# Designing a minibinder for a TrfB-related DNA-binding protein

The target is a TrfB-related DNA-binding protein from Burkholderia.

Target sequence: MTIREINGEATITDAEFKAATERQKTKLGPTSIAAAYSVVVNGERPADVARAMGVSRQLVHRAAKQVRALHLEDKAYPPDWVEARVVAPADMLDRFRDQVERMRRKAMKLIGSE

Starting binder sequence: GKRTHPFDLNPDVAAEATYEVVDGELEIDLEVYNDNPGLSSAAALAVAEARAPDIEAWIRRQLQ

Predicted starting complex, target first:
């Protein structure tokens, strides 16, 4: 069993959210769109959003995950990757970015060949 | 194929398991969500690790 935390994810802009949801709005109902916006754009905690809207915490997490996946596809990344903000020495970031780009090219090539 | 199931581990920690049998081996990927900013990543992962045997047992029952 592999166990990993999905946390510390970056927020996105209102414009990025609208671009991501425009292509998929028939799959996301109004409740899911509102829940996702609160988490992904405003950075609100899923538990607080669920309480405020009277919906399950699982609905909020799923809605946010769906929008983040669409946003990553807009940027030509695999939809199950994570966008996070980091502070590190510049040479360390340079090496990491090079590795990420190699992995992105490999992953996106496989997705495109399907 | 791959199946998913949500787990509400406690008021602060949620999880979603994705699982599949590949070549006779059960593969489980557990995504952990920490909904409390006052709870450290280590503490959230510890909650999930403590529940992992029960989660795996539940999954194996679904596959019988």

All structures and binding effects described here are computed predictions; none has been measured.

## The third strand and surrounding positions

Problem: Is the mutant changing the binder's third-strand tyrosine 33 to aspartate predicted to lose affinity?

Solution: Yes, predicted affinity falls. Tyr33 rests against the target's Ile6 and His61, whereas the mutant cannot be placed reliably. A small, charged side chain probably cannot replace the ring's broad surface.

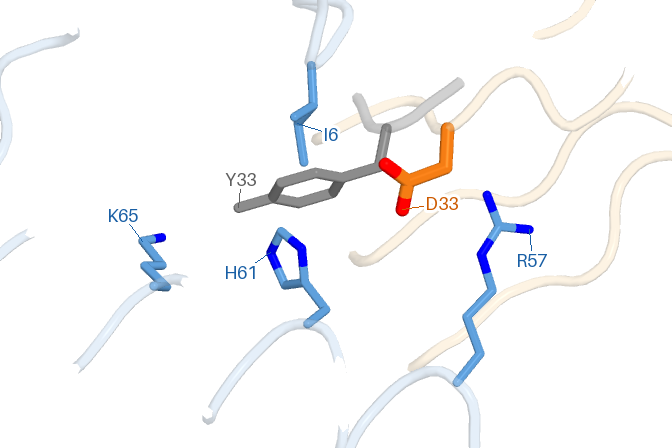
Tyrosine 33 to aspartate near the target's Ile6 and His61, with the old side chain gray, the new one orange and target residues blue. Dashes in these pictures mark polar contacts in a single prediction; the description keeps to bonds found in a majority of the models.

Problem: Classify the predicted effect of glutamate 49 to methionine plus alanine 52 to valine, both in the binder's helix.

Solution: Affinity-reducing. Glu49 grazes the target's Ile3 and Ala52 sits against its Met1. The mutant has no dependable binding arrangement. Crowding is possible, but neither mutation can be singled out.

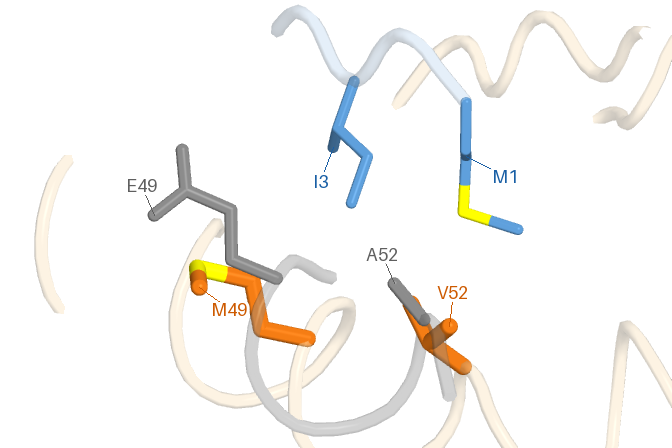
Glutamate 49 to methionine and alanine 52 to valine near the target's Met1 and Ile3.

Problem: What is the verdict on asparagine 34 to leucine, in the third strand?

Solution: Predicted to be detrimental. Asn34 only brushes the target's Glu5, yet with leucine the binder's placement becomes uncertain. So light a contact does not explain the loss.

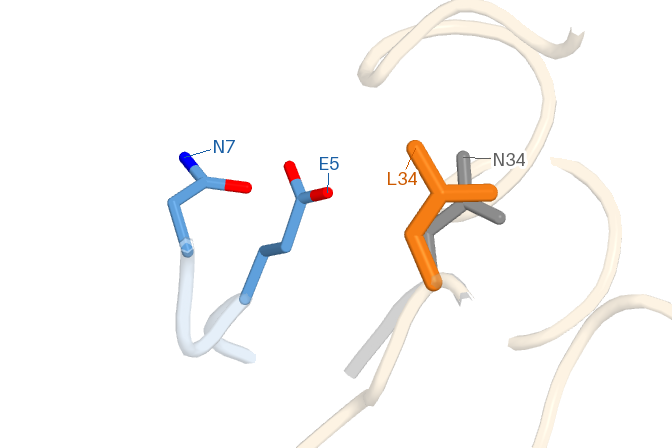
Asparagine 34 to leucine beside the target's Glu5 and Asn7.

Problem: Does aspartate 12 to phenylalanine, in a binder loop, raise, lower or preserve predicted binding?

Solution: It lowers it. Asp12 lies at the fringe of the target's Arg57, and the mutant finds no convincing fit. An aromatic ring may be unsuited to this polar spot.

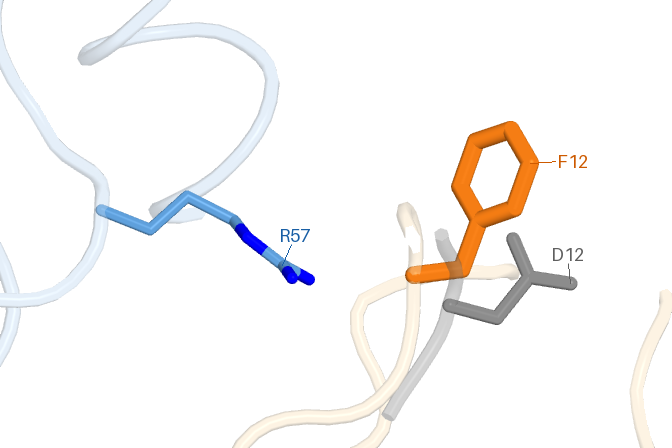
Aspartate 12 to phenylalanine near the target's Arg57.

Problem: With aspartate 29 to leucine and valine 32 to isoleucine, both in the third strand, how does predicted binding compare with the running best?

Solution: It is tighter, and this mutant becomes the running best. Leu29 trades a salt bridge to the target's Arg4 for packing against its Thr2 and Arg4. Ile32 keeps the backbone hydrogen bonds to the target's Arg4 and Ile6, while its packing shifts from Arg4 to Glu5. Added nonpolar surface may help, but the mutations share the credit.

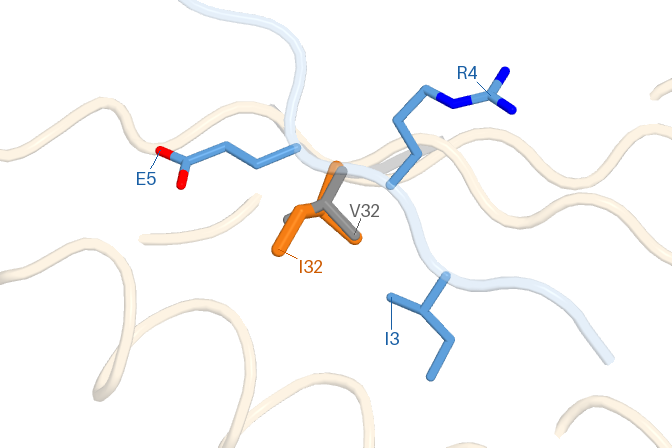
Valine 32 to isoleucine beside the target's Ile3, Arg4 and Glu5.

Problem: Does combining aspartate 8 to glutamine, in the first strand, with asparagine 34 to tyrosine cost predicted affinity?

Solution: Yes, a great deal. Asp8 forms a salt bridge with the target's Arg57 and touches its Gln58, while Asn34 skims its Glu5. The mutant cannot be positioned with confidence. The lost charge, the added bulk or both could be responsible.

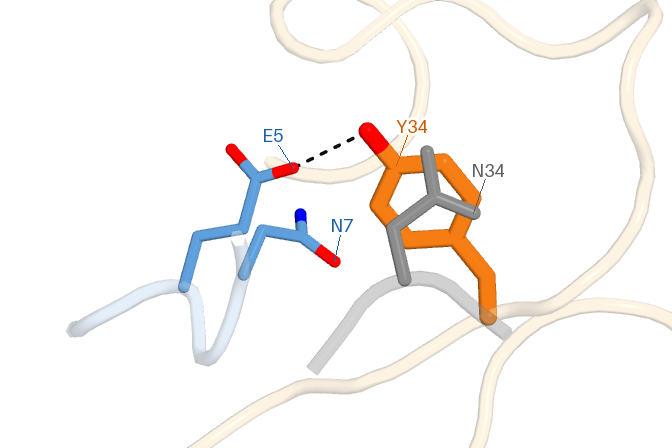
Asparagine 34 to tyrosine near the target's Glu5 and Asn7.

Problem: Is glutamate 31 to arginine, in the third strand, predicted to be affinity-enhancing, affinity-reducing or neutral?

Solution: Neutral, so Glu31 stays. Arginine gives up the salt bridge to the target's Lys65 but still leans on its Ile6. That bridge appears dispensable, and either long side chain can supply the packing.

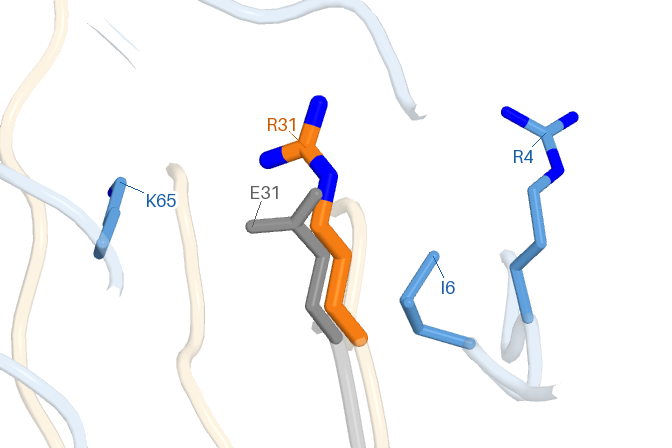
Glutamate 31 to arginine among the target's Arg4, Ile6 and Lys65.

Problem: What is the verdict on alanine 57 to aspartate, in the binder's helix?

Solution: Predicted to be neutral, and it is not kept. Neither side chain makes lasting contact with the target, which probably explains why the charge is tolerated.

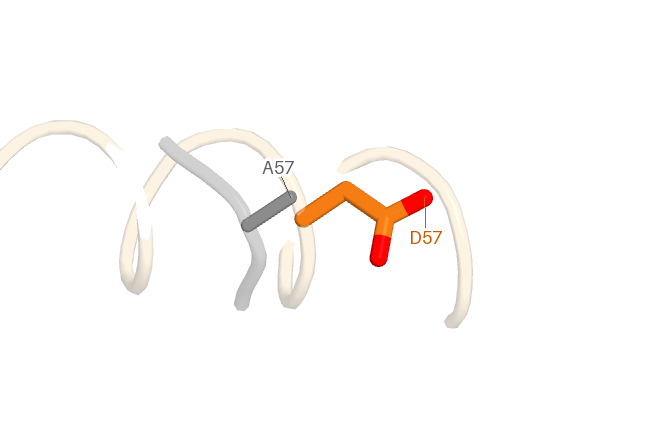
Alanine 57 to aspartate, with no target residue close enough to draw.

## The strands around the target's His61

Problem: Indicate whether proline 6 to leucine, in the first strand, raises, lowers or preserves predicted binding.

Solution: It raises it, and Leu6 joins the running best. Proline touches the target's Gln58, while leucine also reaches its His61, and the binder's Glu16 gains a hydrogen bond to that histidine. The longer side chain probably covers this target helix better.

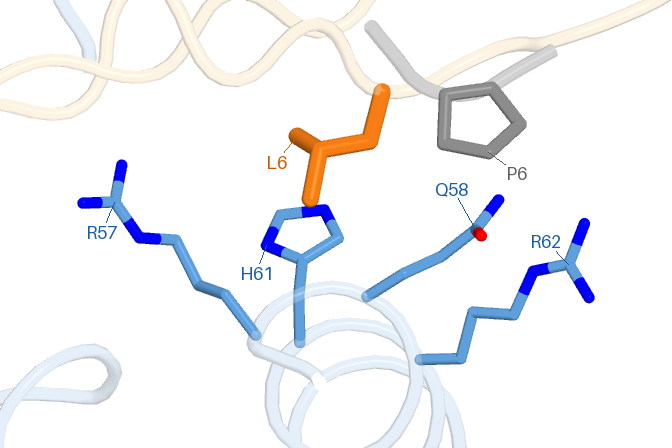
Proline 6 to leucine near the target's Gln58, His61 and Arg62.

Problem: How does alanine 14 to leucine, in the second strand, compare with the running best?

Solution: It is predicted to bind more tightly and is carried forward. Ala14 touches the target's Arg57, whereas Leu14 lies against its His61, and the binder's Leu6 now reaches the target's Arg62. Nonpolar cover around the histidine seems to outweigh the loss of its contacts with the binder's Glu16.

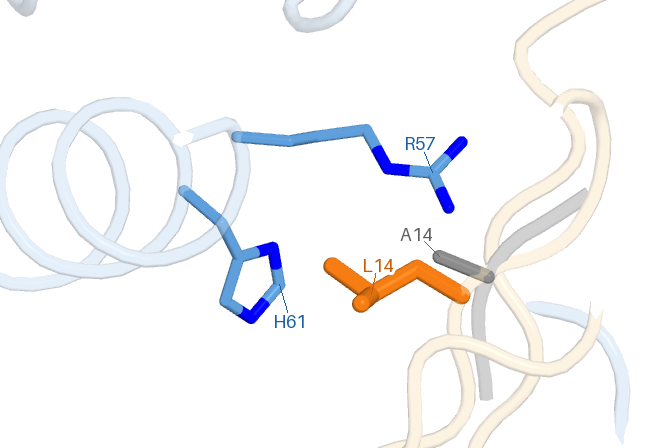
Alanine 14 to leucine beside the target's Arg57 and His61.

Problem: Is a mutant with leucine 6 to glutamine, isoleucine 32 to leucine, tyrosine 33 to phenylalanine and asparagine 34 to histidine expected to lose affinity?

Solution: Yes, the predicted loss is large. Gln6 keeps the target's Gln58 but lets go of its His61 and Arg62. Leu32 retains the backbone bonds but loses packing against the target's Arg4. Phe33 preserves tyrosine's contacts, and His34 gains a hydrogen bond to the target's Glu5. Losing Leu6 is a plausible cause, though no mutation is isolated.

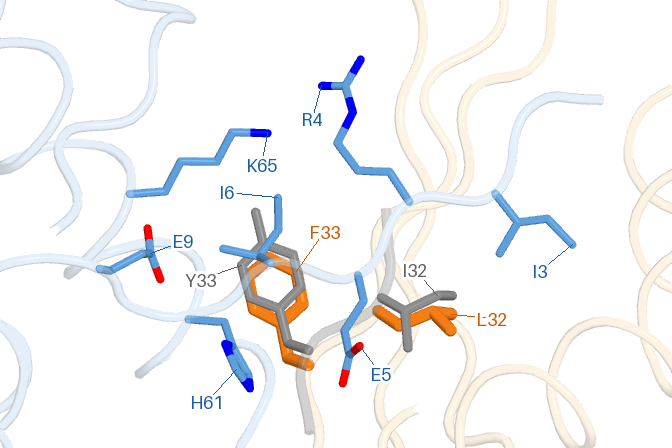
Isoleucine 32 to leucine and tyrosine 33 to phenylalanine near the target's Ile3, Arg4, Ile6 and His61.

## The binder's helix, loops and strand contacts

Problem: Classify the predicted effect of valine 47 to leucine, in the binder's helix.

Solution: Affinity-enhancing, so Leu47 enters the running best. Neither residue steadily touches the target. Elsewhere, the binder's Val13 and Glu16 gain hydrogen bonds to the target's Arg57 and His61 respectively, and its Leu30 meets the target's Met1. The benefit is presumably indirect, perhaps through the binder's own packing.

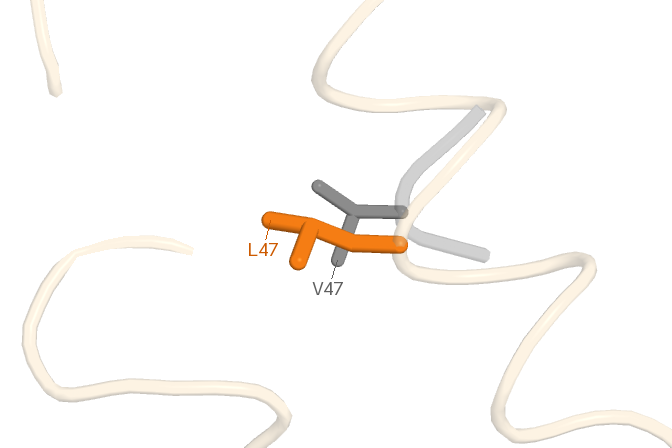
Valine 47 to leucine, with no target residue near enough to show.

Problem: What is the verdict on proline 11 to tryptophan, in a binder loop?

Solution: Detrimental, by prediction. Pro11 makes a backbone hydrogen bond to the target's Arg57, while Trp11 holds no steady contact. The binder's Asn10 and Val13 lose their backbone bonds to that arginine too, although Asp12 gains a salt bridge to it. Proline's rigidity probably shapes this loop.

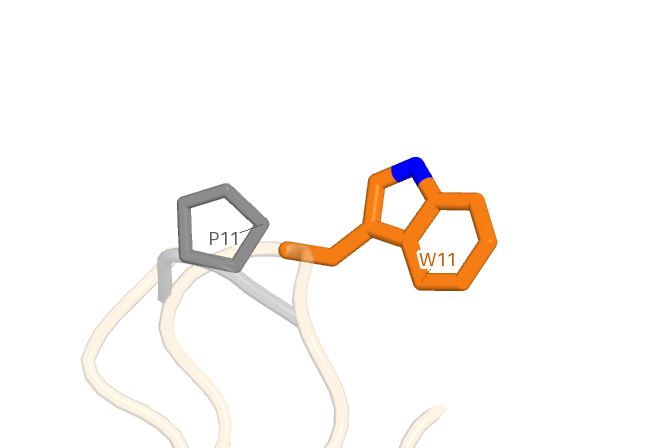
Proline 11 to tryptophan, with the old binder laid onto the new pose and no target residue close enough to draw.

Problem: Does glutamate 16 to lysine, in the second strand, raise, lower or preserve predicted binding?

Solution: It lowers it sharply. Glu16 hydrogen-bonds to the target's His61 and forms a salt bridge with its Lys65. Lysine loses both and sets a positive charge beside that same Lys65, probably turning attraction into repulsion.

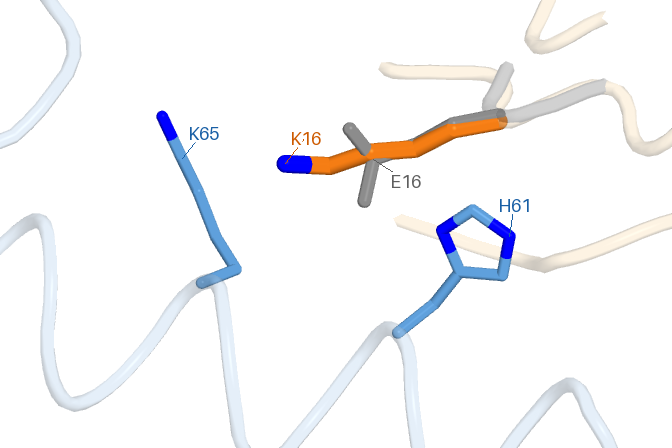
Glutamate 16 to lysine facing the target's His61 and Lys65.

Problem: Describe how leucine 29 to aspartate, which restores the starting residue, compares with the running best.

Solution: Predicted binding is about the same, so Leu29 stays. Packing against the target's Thr2 and Arg4 gives way to a hydrogen bond with Thr2, and the binder's Glu31 regains its bridge to the target's Lys65. Either chemistry seems acceptable here.

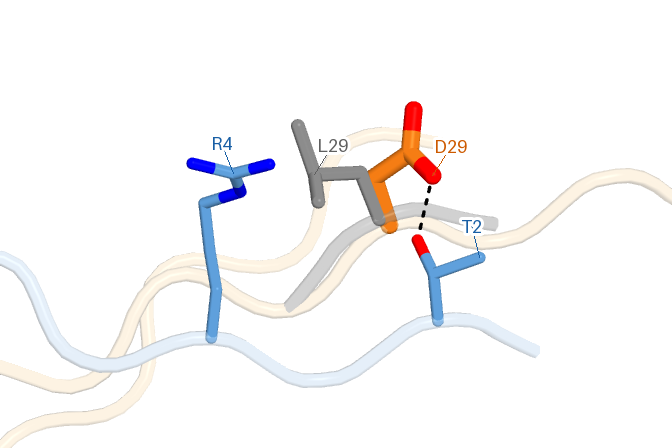
Leucine 29 to aspartate near the target's Thr2 and Arg4.

Problem: Does proline 37 to glutamine, in the loop after the third strand, lose predicted affinity?

Solution: Yes. Both residues touch the target's Arg45, but the binder's Asp35 slips off the target's Ala47, and its Leu45 leaves the target's Glu5. A more flexible loop may position these residues less well.

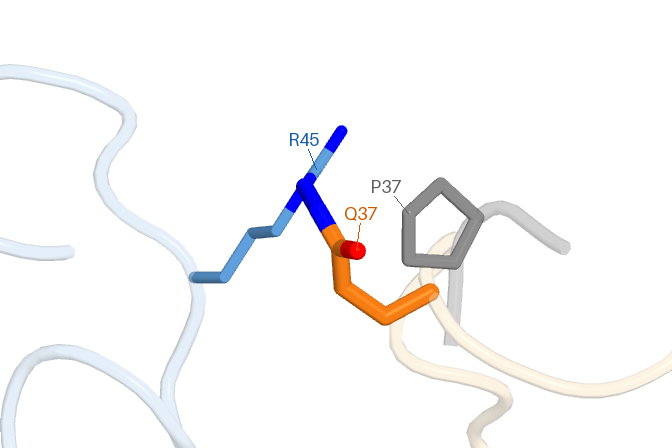
Proline 37 to glutamine beside the target's Arg45.

## The loop near the target's Arg57 and the paired strand

Problem: Classify the predicted effect of combining aspartate 12 to glutamine, leucine 29 to aspartate, glutamate 31 to arginine and isoleucine 32 to valine.

Solution: Affinity-enhancing, and all four pass into the running best. Gln12 gives up a salt bridge to the target's Arg51 and a backbone bond to its Arg57, and Asp29 only skims the target's Thr2 and Arg4. Arg31 stays against the target's Ile6 and adds a hydrogen bond to its Asp80 backbone. Val32 keeps the backbone pairing but leaves the target's Ile3.

The mutations at 29 and 31 are each neutral alone in earlier backgrounds, and the contacts do not clearly explain the gain.

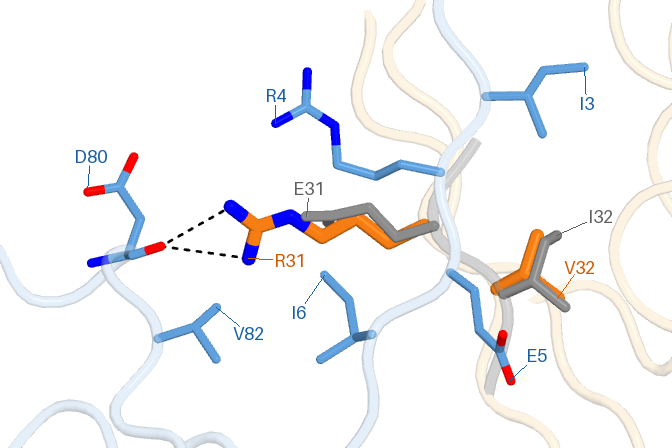
Glutamate 31 to arginine and isoleucine 32 to valine near the target's Arg4, Ile6 and Asp80.

Problem: What is the verdict on glutamine 12 to asparagine?

Solution: Predicted to be detrimental. Gln12 just brushes the target's Ala47 and Arg57. Asn12 gains a backbone hydrogen bond to that arginine, while the binder's Leu6 loses one to the target's Gln58. The exchange does not settle why glutamine fares better, but shows that a new bond need not help.

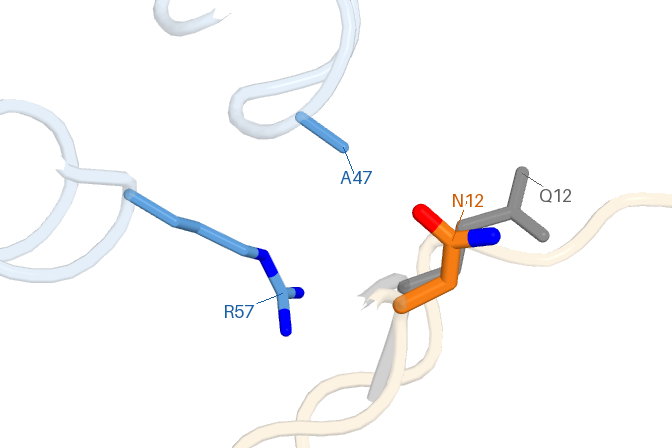
Glutamine 12 to asparagine near the target's Ala47 and Arg57.

Problem: Indicate whether isoleucine 28 to threonine, in the third strand, raises, lowers or preserves predicted binding.

Solution: It preserves it, and Ile28 stays. Both branched side chains rest against the target's Met1, with the backbone bonded to its Thr2. Keeping these contacts seems enough, although the binder's Ala52 loses touch with that methionine.

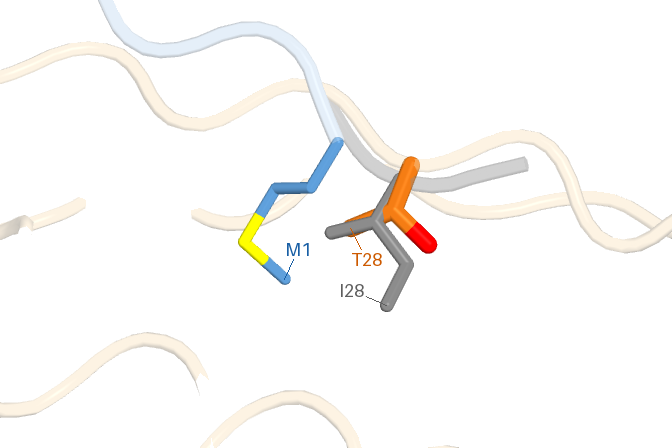
Isoleucine 28 to threonine beside the target's Met1.

## The whole interface

The best design overall carries Leu6, Gln12, Leu14, Arg31 and Leu47, with Asp29 and Val32 back as they began. It is predicted to bind far better than the start, with a confidently modelled interface.

Final binder sequence: GKRTHLFDLNPQVLAEATYEVVDGELEIDLRVYNDNPGLSSAAALALAEARAPDIEAWIRRQLQ

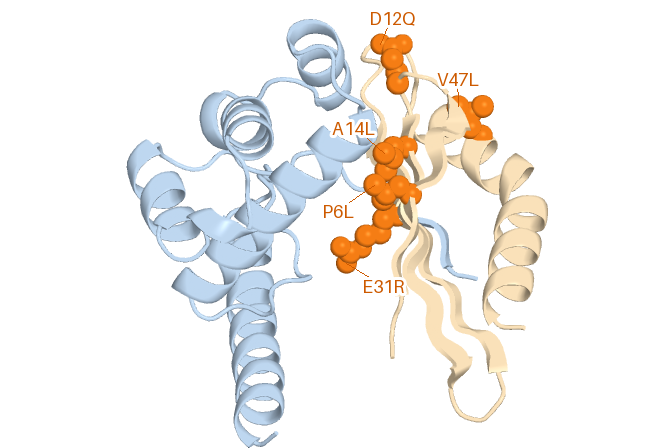
The final complex, with the target pale blue, the binder pale orange and side chains that differ from the start as orange spheres.

The predictions favor a binder strand paired with the target's first strand, with binder positions 28, 30 and 32 bonding to the backbone of the target's Thr2, Arg4 and Ile6. Binder positions 28, 29 and 31 tolerate some change in polarity or charge.

Around the target's His61, they favor nonpolar cover from the binder's Leu6 and Leu14 and an aromatic ring at 33. Acidic side chains suit the target's positive charges, with the binder's Glu16 facing Lys65 and its Asp35 facing Arg57. The binder also fares better with prolines at 11 and 37, glutamine rather than asparagine at 12, and leucine at 47, away from the interface.

Above all, the predictions argue against a positive charge at binder position 16. They also disfavor aspartate at 33, bulky aromatics at 11 or 12, and replacing Asn34, since every mutant that changes it fares worse, though only leucine is tested alone.